The starting design is a nanobody (VHH) set against a response regulator from an Acidobacteriaceae bacterium, possibly a single domain of that protein. All structures and binding outcomes here are computer predictions, with nothing measured.

Target sequence: MKVLVADDDRDQLSLRCMLLGRSGFETLPAGTAAFALDLAAAHRPSCAVLDLRFPTRERGLQLIRDLKALDPALRIVVLTGADAHRLAQAPEKTLIDAIITKGSPSSALIEKLRAFASQPGCDG

Starting nanobody: QVQLVESGGGLVQVGGSLRLSCVVSGSVDSHGVMGWYRQAPGKRREMVADIIVGGSANYAGSVKGRFTISRDNAKKTSYLQMNNVKPEDTGVYYCRLYFYDSYWGQGTQVTVSS

Predicted starting complex, target first:
Amino acid sequence: MKVLVADDDRDQLSLRCMLLGRSGFETLPAGTAAFALDLAAAHRPSCAVLDLRFPTRERGLQLIRDLKALDPALRIVVLTGADAHRLAQAPEKTLIDAIITKGSPSSALIEKLRAFASQPGCDG
Amino acid sequence: QVQLVESGGGLVQVGGSLRLSCVVSGSVDSHGVMGWYRQAPGKRREMVADIIVGGSANYAGSVKGRFTISRDNAKKTSYLQMNNVKPEDTGVYYCRLYFYDSYWGQGTQVTVSS
């Protein structure tokens, strides 16, 4: 399964790509919203894992809207810290398929992505 | 420092084949996307193909079925196999590596002659 990974922190991007790669996912690394959209258009990932602050909450929400406009079938997982309750109140909540709190065990993200991979249309 | 060095460019006859190589040196994340772009005189640089660390590739419509991109992660090298070349394939071919930052080679000339 191809997974877009978006984070404006180079070290977090690298760590996340390594963790997902070791779990059998093909990763598409993006450090900016522009590259995230380019990679999504070119490679048509099944799922995206996005840091909500990318680099700001507003810019992260805009990326979510743009990715869903590009591909409504794309499953979106948002990684968030202190913003989780504000995200639950945002209009973009309906575009998000899962929210994972930063600091959760890495298995939480992997299990969510594996659950999406077992559904039709996410078998990348 | 990260450097990208292309090789394998040159003159090739219409319908012929050519293989380009791009070697990456320096410290860079192994999950980077490797790509090939080209620029004909007076035109914008355009994507030809790219390939992710897992081996999935994407191609511009104009080269699909004729060109093949591959990568050797242990050698930090990408390859572009160009088959059944056409005059429209003439240009300077640039390799690219993207992981957070974008790195480019200096380019290698490919000239397709009849």

Residues are numbered sequentially along each chain, without an antibody numbering scheme. All three binding loops meet the target. In CDR1, Asp29 hydrogen-bonds to the target's Ser14, His31 lies against its Cys17 and Met18, and Val33 touches its Pro29. In CDR2, Asp50 and Ser56 hydrogen-bond to the target's His43 and Glu26 respectively, with Ile52 and Asn58 packed nearby. In CDR3, Tyr98, Phe99 and Tyr100 cover a patch that includes the target's Asp8, Leu13 and Phe35, while Asp101 forms a salt bridge with its Arg10.

Each step substitutes nanobody residues in the best design so far and is compared with that design.

What happens with Gly54 to Val in CDR2 and Tyr100 to Val in CDR3?

Result: The pair is predicted to weaken binding greatly, and no reliable pose emerges. Gly54 only grazes the target's Glu26, whereas Tyr100 rests on its Asp8, Arg10 and Gly31. A short, branched valine may lack the reach at 100 or crowd the loop at 54.

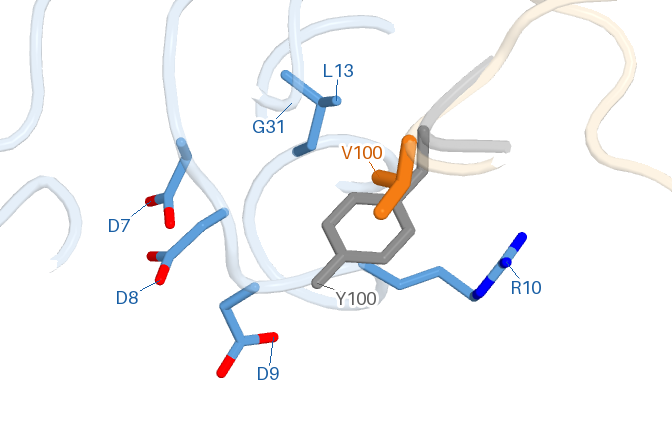
Tyr100 to Val near the target's Asp8, Arg10 and Gly31, with the old side chain gray, the new one orange and target residues blue. Each close-up shows one of several predicted models, with close polar atoms joined by dashes; the discussion ignores those that don't recur across predictions.

What about Gly55 to Arg in CDR2 with Tyr98 to Asn in CDR3?

Result: Binding is predicted to weaken, with the placement uncertain. Tyr98 lies against the target's Phe35 and hydrogen-bonds to its Gly31 backbone. Asparagine may be too short to cover Phe35, or arginine may fit poorly where Gly55 skims the target's Glu26.

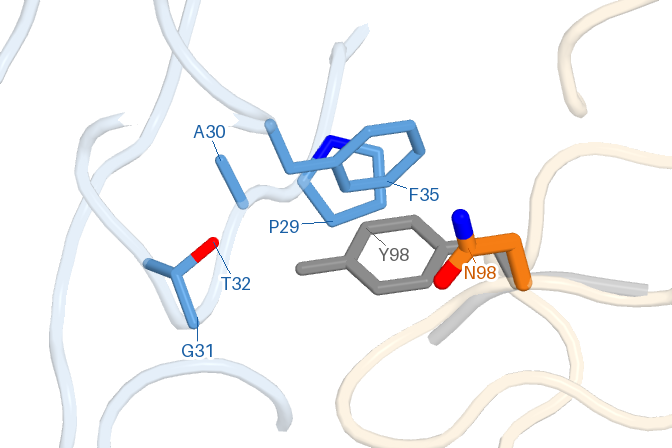
Tyr98 to Asn beside the target's Gly31 and Phe35.

How do Ser30 to Lys in CDR1 and Tyr100 to Lys fare?

Result: They are predicted to strengthen binding, and both are carried forward. Position 30 has no lasting target contact before or after. Lys100 keeps tyrosine's hydrogen bond to the target's Asp8 backbone and its packing on Asp8 and Arg10, but leaves Gly31. The nanobody's Ile52 also loses touch with the target's His43. These contacts do not explain the gain, though a positive charge may suit the target's acidic Asp7 to Asp9 stretch.

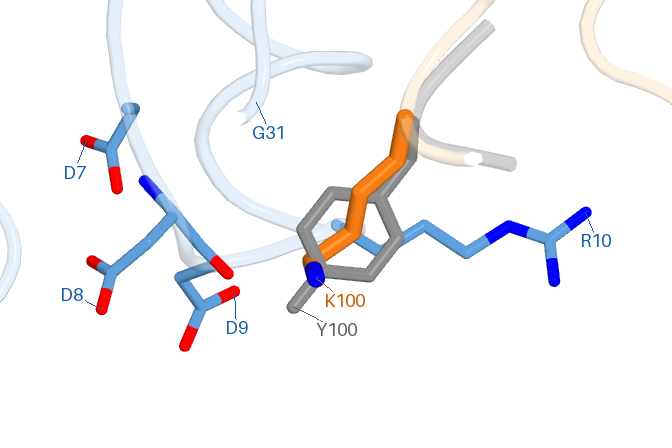
Tyr100 to Lys beside the target's Asp8, Asp9 and Arg10.

What does Gly54 to Ser do alone?

Result: This substitution is predicted to strengthen binding and is kept. Where glycine hardly reaches the target's Glu26, serine packs against it and forms a hydrogen bond, a natural pairing of hydroxyl and carboxylate. The nanobody's Ser56 switches from Glu26 to the target's Lys2, and Ile52 comes off Glu26. The gain probably comes from giving each of these charged strand residues its own polar partner.

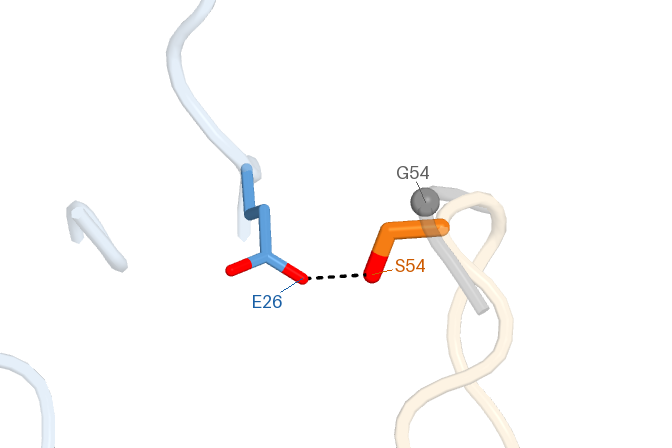
Gly54 to Ser next to the target's Glu26.

What follows from Ser56 to Gly in CDR2?

Result: The model predicts much weaker binding, so serine stays. The hydrogen bond to the target's Lys2 disappears, and glycine merely brushes its His43. The nanobody's Lys100 picks up its earlier bond to the target's Asp8 backbone, evidently too little to compensate. The lost polar partner and a floppier loop are plausible causes.

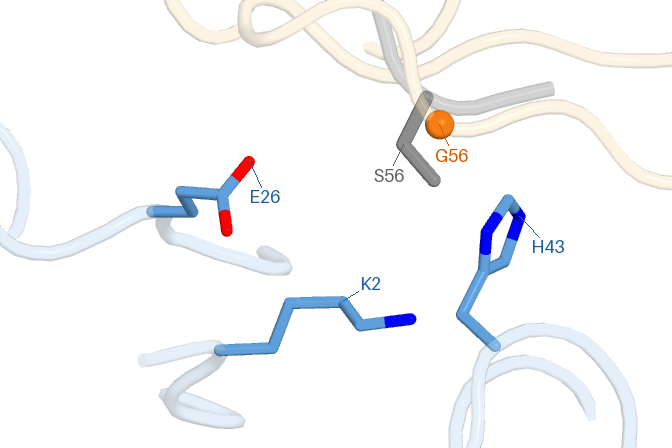
Ser56 to Gly among the target's Lys2, Glu26 and His43.

How does CDR3 take Arg96 to Leu with Asp101 to Trp?

Result: Predicted binding weakens sharply, leaving no dependable pose. Arg96 scarcely meets the target's Phe35, but Asp101 pairs with its Arg10. Tryptophan cannot make that salt bridge, which may contribute, although the two substitutions cannot be separated.

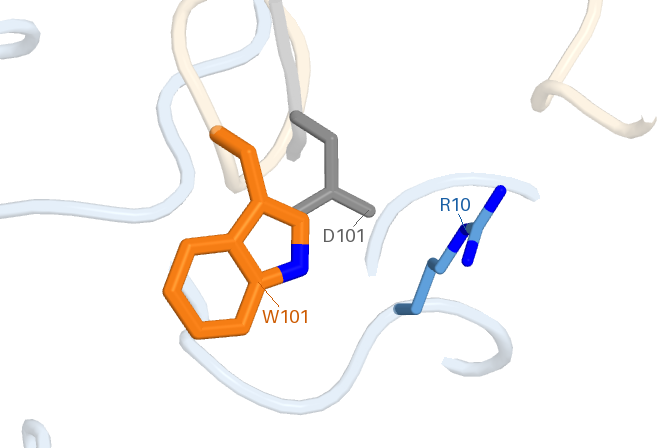
Asp101 to Trp opposite the target's Arg10.

What is the effect of Asp50 to Asn in CDR2?

Result: It is predicted to weaken binding severely, and the model cannot place the nanobody with confidence. Asp50 hydrogen-bonds to the target's His43. Asparagine is nearly the same size but neutral, with an amide nitrogen replacing one oxygen, so the carboxylate itself appears to matter.

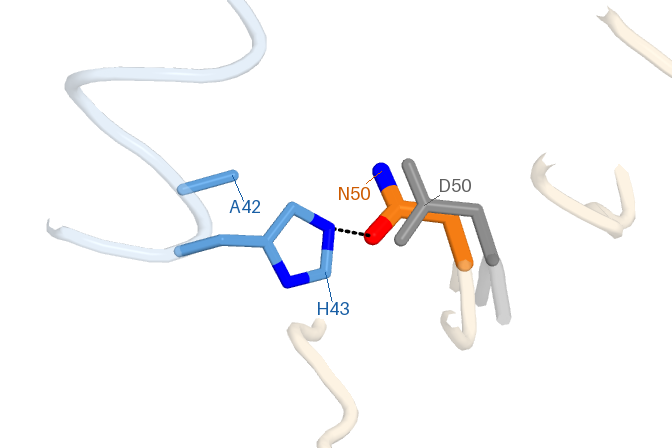
Asp50 to Asn near the target's Ala42 and His43.

What comes of Asn58 to Arg in CDR2 with Arg96 to Tyr?

Result: Binding is expected to be far weaker, and no clear pose forms. Asn58 sits against the target's helical Ala42 and His43, where a long arginine might not fit. Tyrosine at 96, on the fringe of the target's Phe35, could equally be responsible.

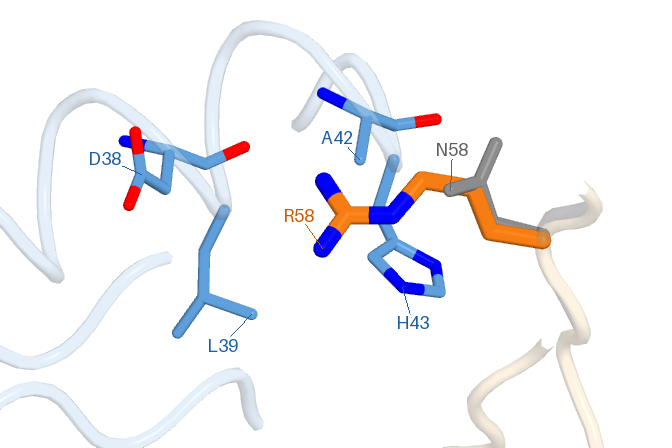
Asn58 to Arg, laid onto the earlier design's pose, near the target's Asp38, Ala42 and His43.

And Asp29 to Glu in CDR1 with Arg96 to Gly?

Result: Together they are predicted to weaken binding. Glu29 preserves the hydrogen bond to the target's Ser14 and packs against it, while Gly96 gives up a faint contact with its Phe35. Such small differences do not account for the loss, though glycine might loosen the base of CDR3.

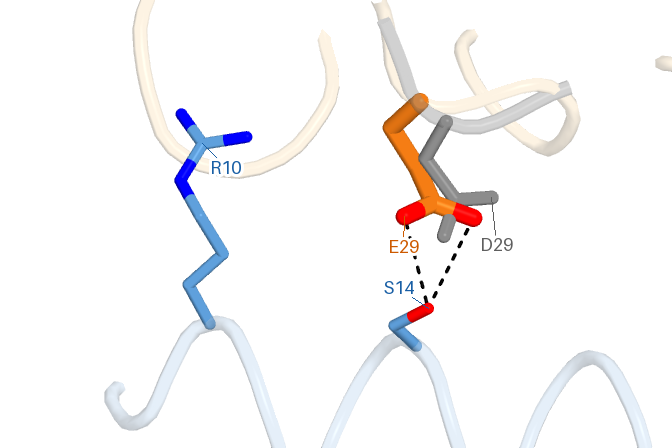
Asp29 to Glu near the target's Arg10 and Ser14.

What if Tyr98 to His comes with Phe99 to Ile?

Result: A large weakening of binding is predicted, without a trustworthy pose. Phe99 spans the target's Leu13, Ser14 and Pro29 and hydrogen-bonds to its Arg10 through the backbone. Isoleucine is also hydrophobic but may fill this space less well than a flat ring. Histidine at 98 may also alter the packing against the target's Phe35.

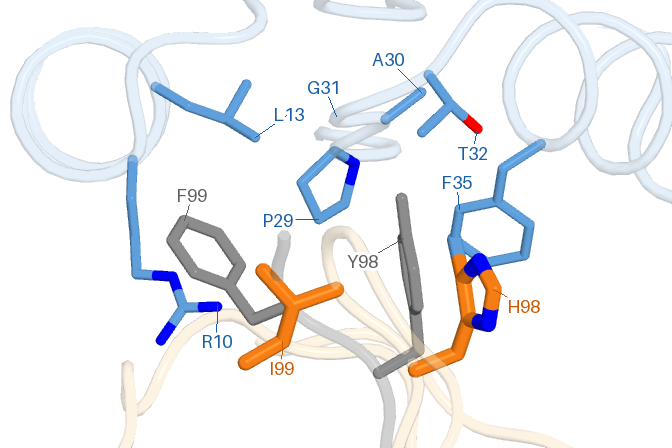
Phe99 to Ile and Tyr98 to His near the target's Leu13, Pro29 and Phe35.

What does Ser56 to Asp bring?

Result: Predicted binding is essentially unchanged, and serine is retained. Aspartate turns the hydrogen bond with the target's Lys2 into a salt bridge and also hydrogen-bonds to its His43. Repulsion from the target's nearby Glu26, or the cost of shedding water, may cancel the benefit.

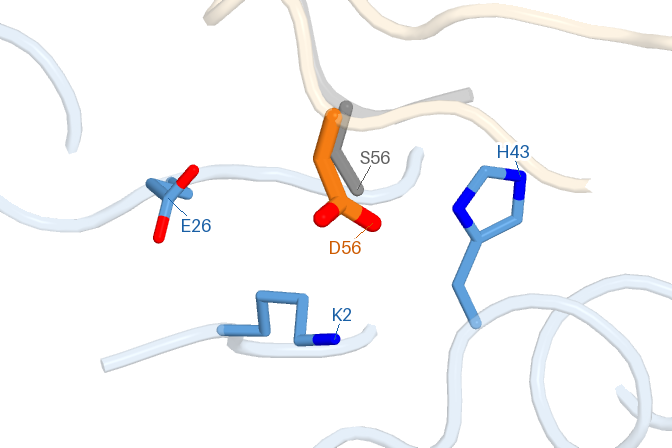
Ser56 to Asp among the target's Lys2, Glu26 and His43.

How do Val53 to Ala in CDR2 and Tyr98 to Glu turn out?

Result: Stronger binding is predicted, and both join the best design so far. Ala53 drops valine's slight contact with the target's Thr27. Glu98 still packs on the target's Phe35 but loses the hydrogen bond to its Gly31 backbone. Meanwhile, the nanobody's Val33 gains contact with the target's Leu39. Smaller side chains may let the surfaces settle closer, but neither substitution can be credited alone.

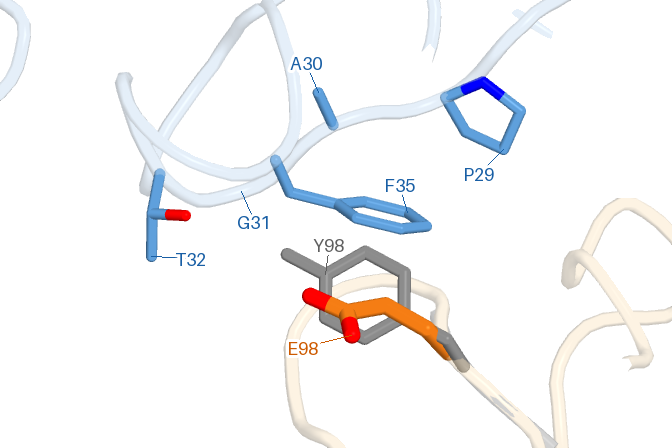
Tyr98 to Glu beside the target's Gly31 and Phe35.

What happens with Asp50 to Arg and Ser54 to Asp?

Result: These are predicted to weaken binding heavily, and the pose becomes unreliable. Arginine replaces the carboxylate that bonds to the target's His43 with a bulky positive group. Aspartate puts a negative charge where serine bonds to the target's Glu26. Either mismatch could be enough.

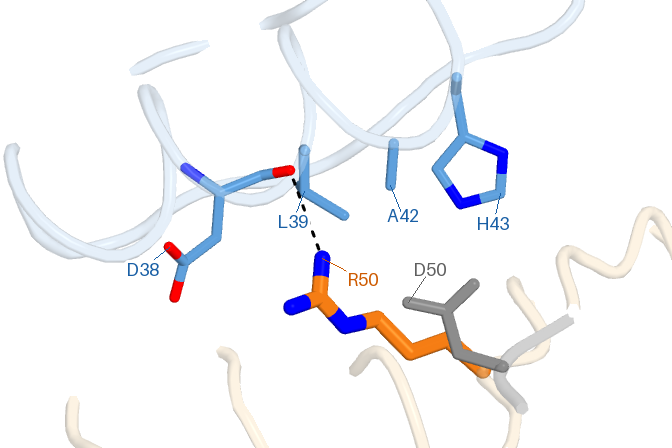
Asp50 to Arg near the target's Asp38, Leu39 and His43.

What about Asp29 to Arg with Ser54 to Ile?

Result: Binding weakens greatly in the prediction, with no settled pose. Both original side chains form hydrogen bonds, Asp29 to the target's Ser14 and Ser54 to its Glu26. Isoleucine has no hydroxyl to offer, and arginine may be repelled by the target's Arg10, one helical turn from Ser14.

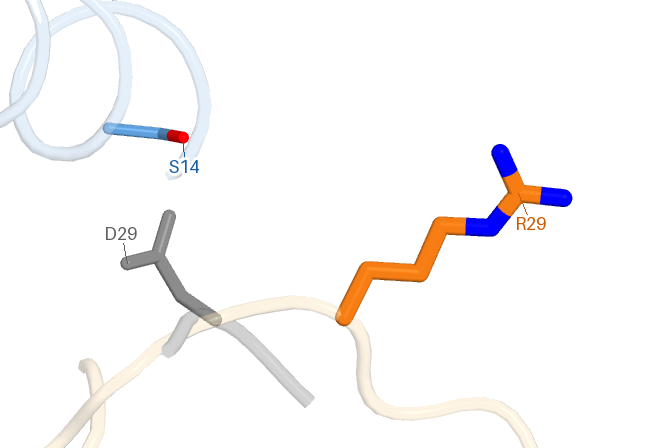
Asp29 to Arg, laid onto the earlier design's pose, beside the target's Ser14.

How do Ser56 to His and Phe99 to Met fare?

Result: Predicted binding is much weaker, and the nanobody's position is uncertain. Histidine may be too bulky for serine's place by the target's Lys2. Flexible methionine may not match the ring's packing on the target's Arg10, Leu13, Ser14 and Pro29.

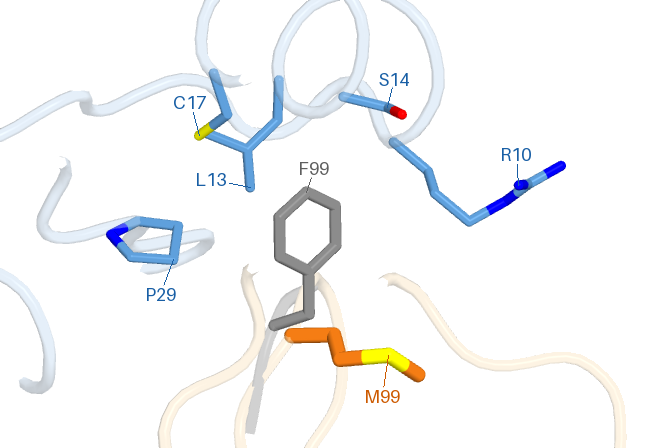
Phe99 to Met, laid onto the earlier design's pose, near the target's Arg10, Leu13 and Pro29.

What follows from Asp50 to His with Ile52 to Asn in CDR2?

Result: The pair is predicted to weaken binding substantially, with no convincing pose. The carboxylate facing the target's His43 is again removed. Polar asparagine also replaces the isoleucine resting on the target's Leu28 and His43, which may add to the loss.

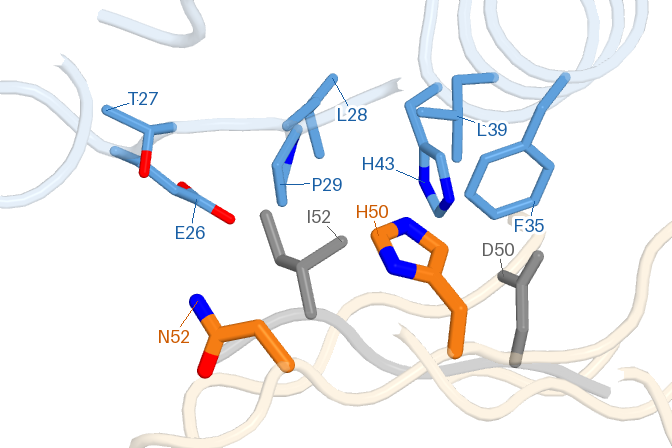
Asp50 to His and Ile52 to Asn near the target's Leu28, Leu39 and His43.

The best design overall carries Ser30 to Lys, Val53 to Ala, Gly54 to Ser, Tyr98 to Glu and Tyr100 to Lys. It is predicted to bind far more strongly than the start, with a confidently modelled interface.

Final nanobody: QVQLVESGGGLVQVGGSLRLSCVVSGSVDKHGVMGWYRQAPGKRREMVADIIASGSANYAGSVKGRFTISRDNAKKTSYLQMNNVKPEDTGVYYCRLEFKDSYWGQGTQVTVSS

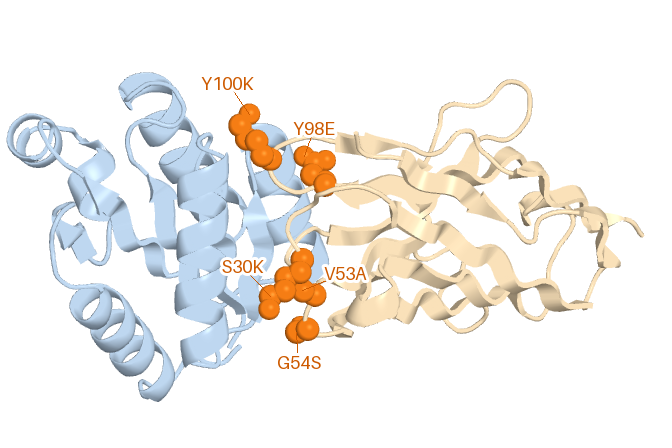
The whole final complex, with the target pale blue, the nanobody pale orange and side chains that differ from the start as orange spheres.

Against this target, the predictions most clearly favor small polar side chains in CDR2: aspartate at 50 for the target's His43, serine at 54 for its Glu26, and serine or aspartate at 56 for its Lys2. They disfavor asparagine at 50 and glycine at 56, each tested alone.

The other preferences are less certain, resting on paired substitutions or modelled contacts. Hydrophobic packing comes from the nanobody's Phe99 on the target's Leu13 and Pro29, Val33 on its Pro29, Phe35 and Leu39, and Ile52 on its Leu28. In CDR1, Asp29 partners the target's Ser14, and His31 covers its Cys17 and Met18. Positions 98 and 100 need not be aromatic, since long, charged Glu98 and Lys100 still pack on the target's Phe35 and on its Asp8 and Arg10, respectively. The predictions lean against branched or acidic residues at 54, arginine at 29 or 58, and replacing Phe99, Arg96 or Asp101.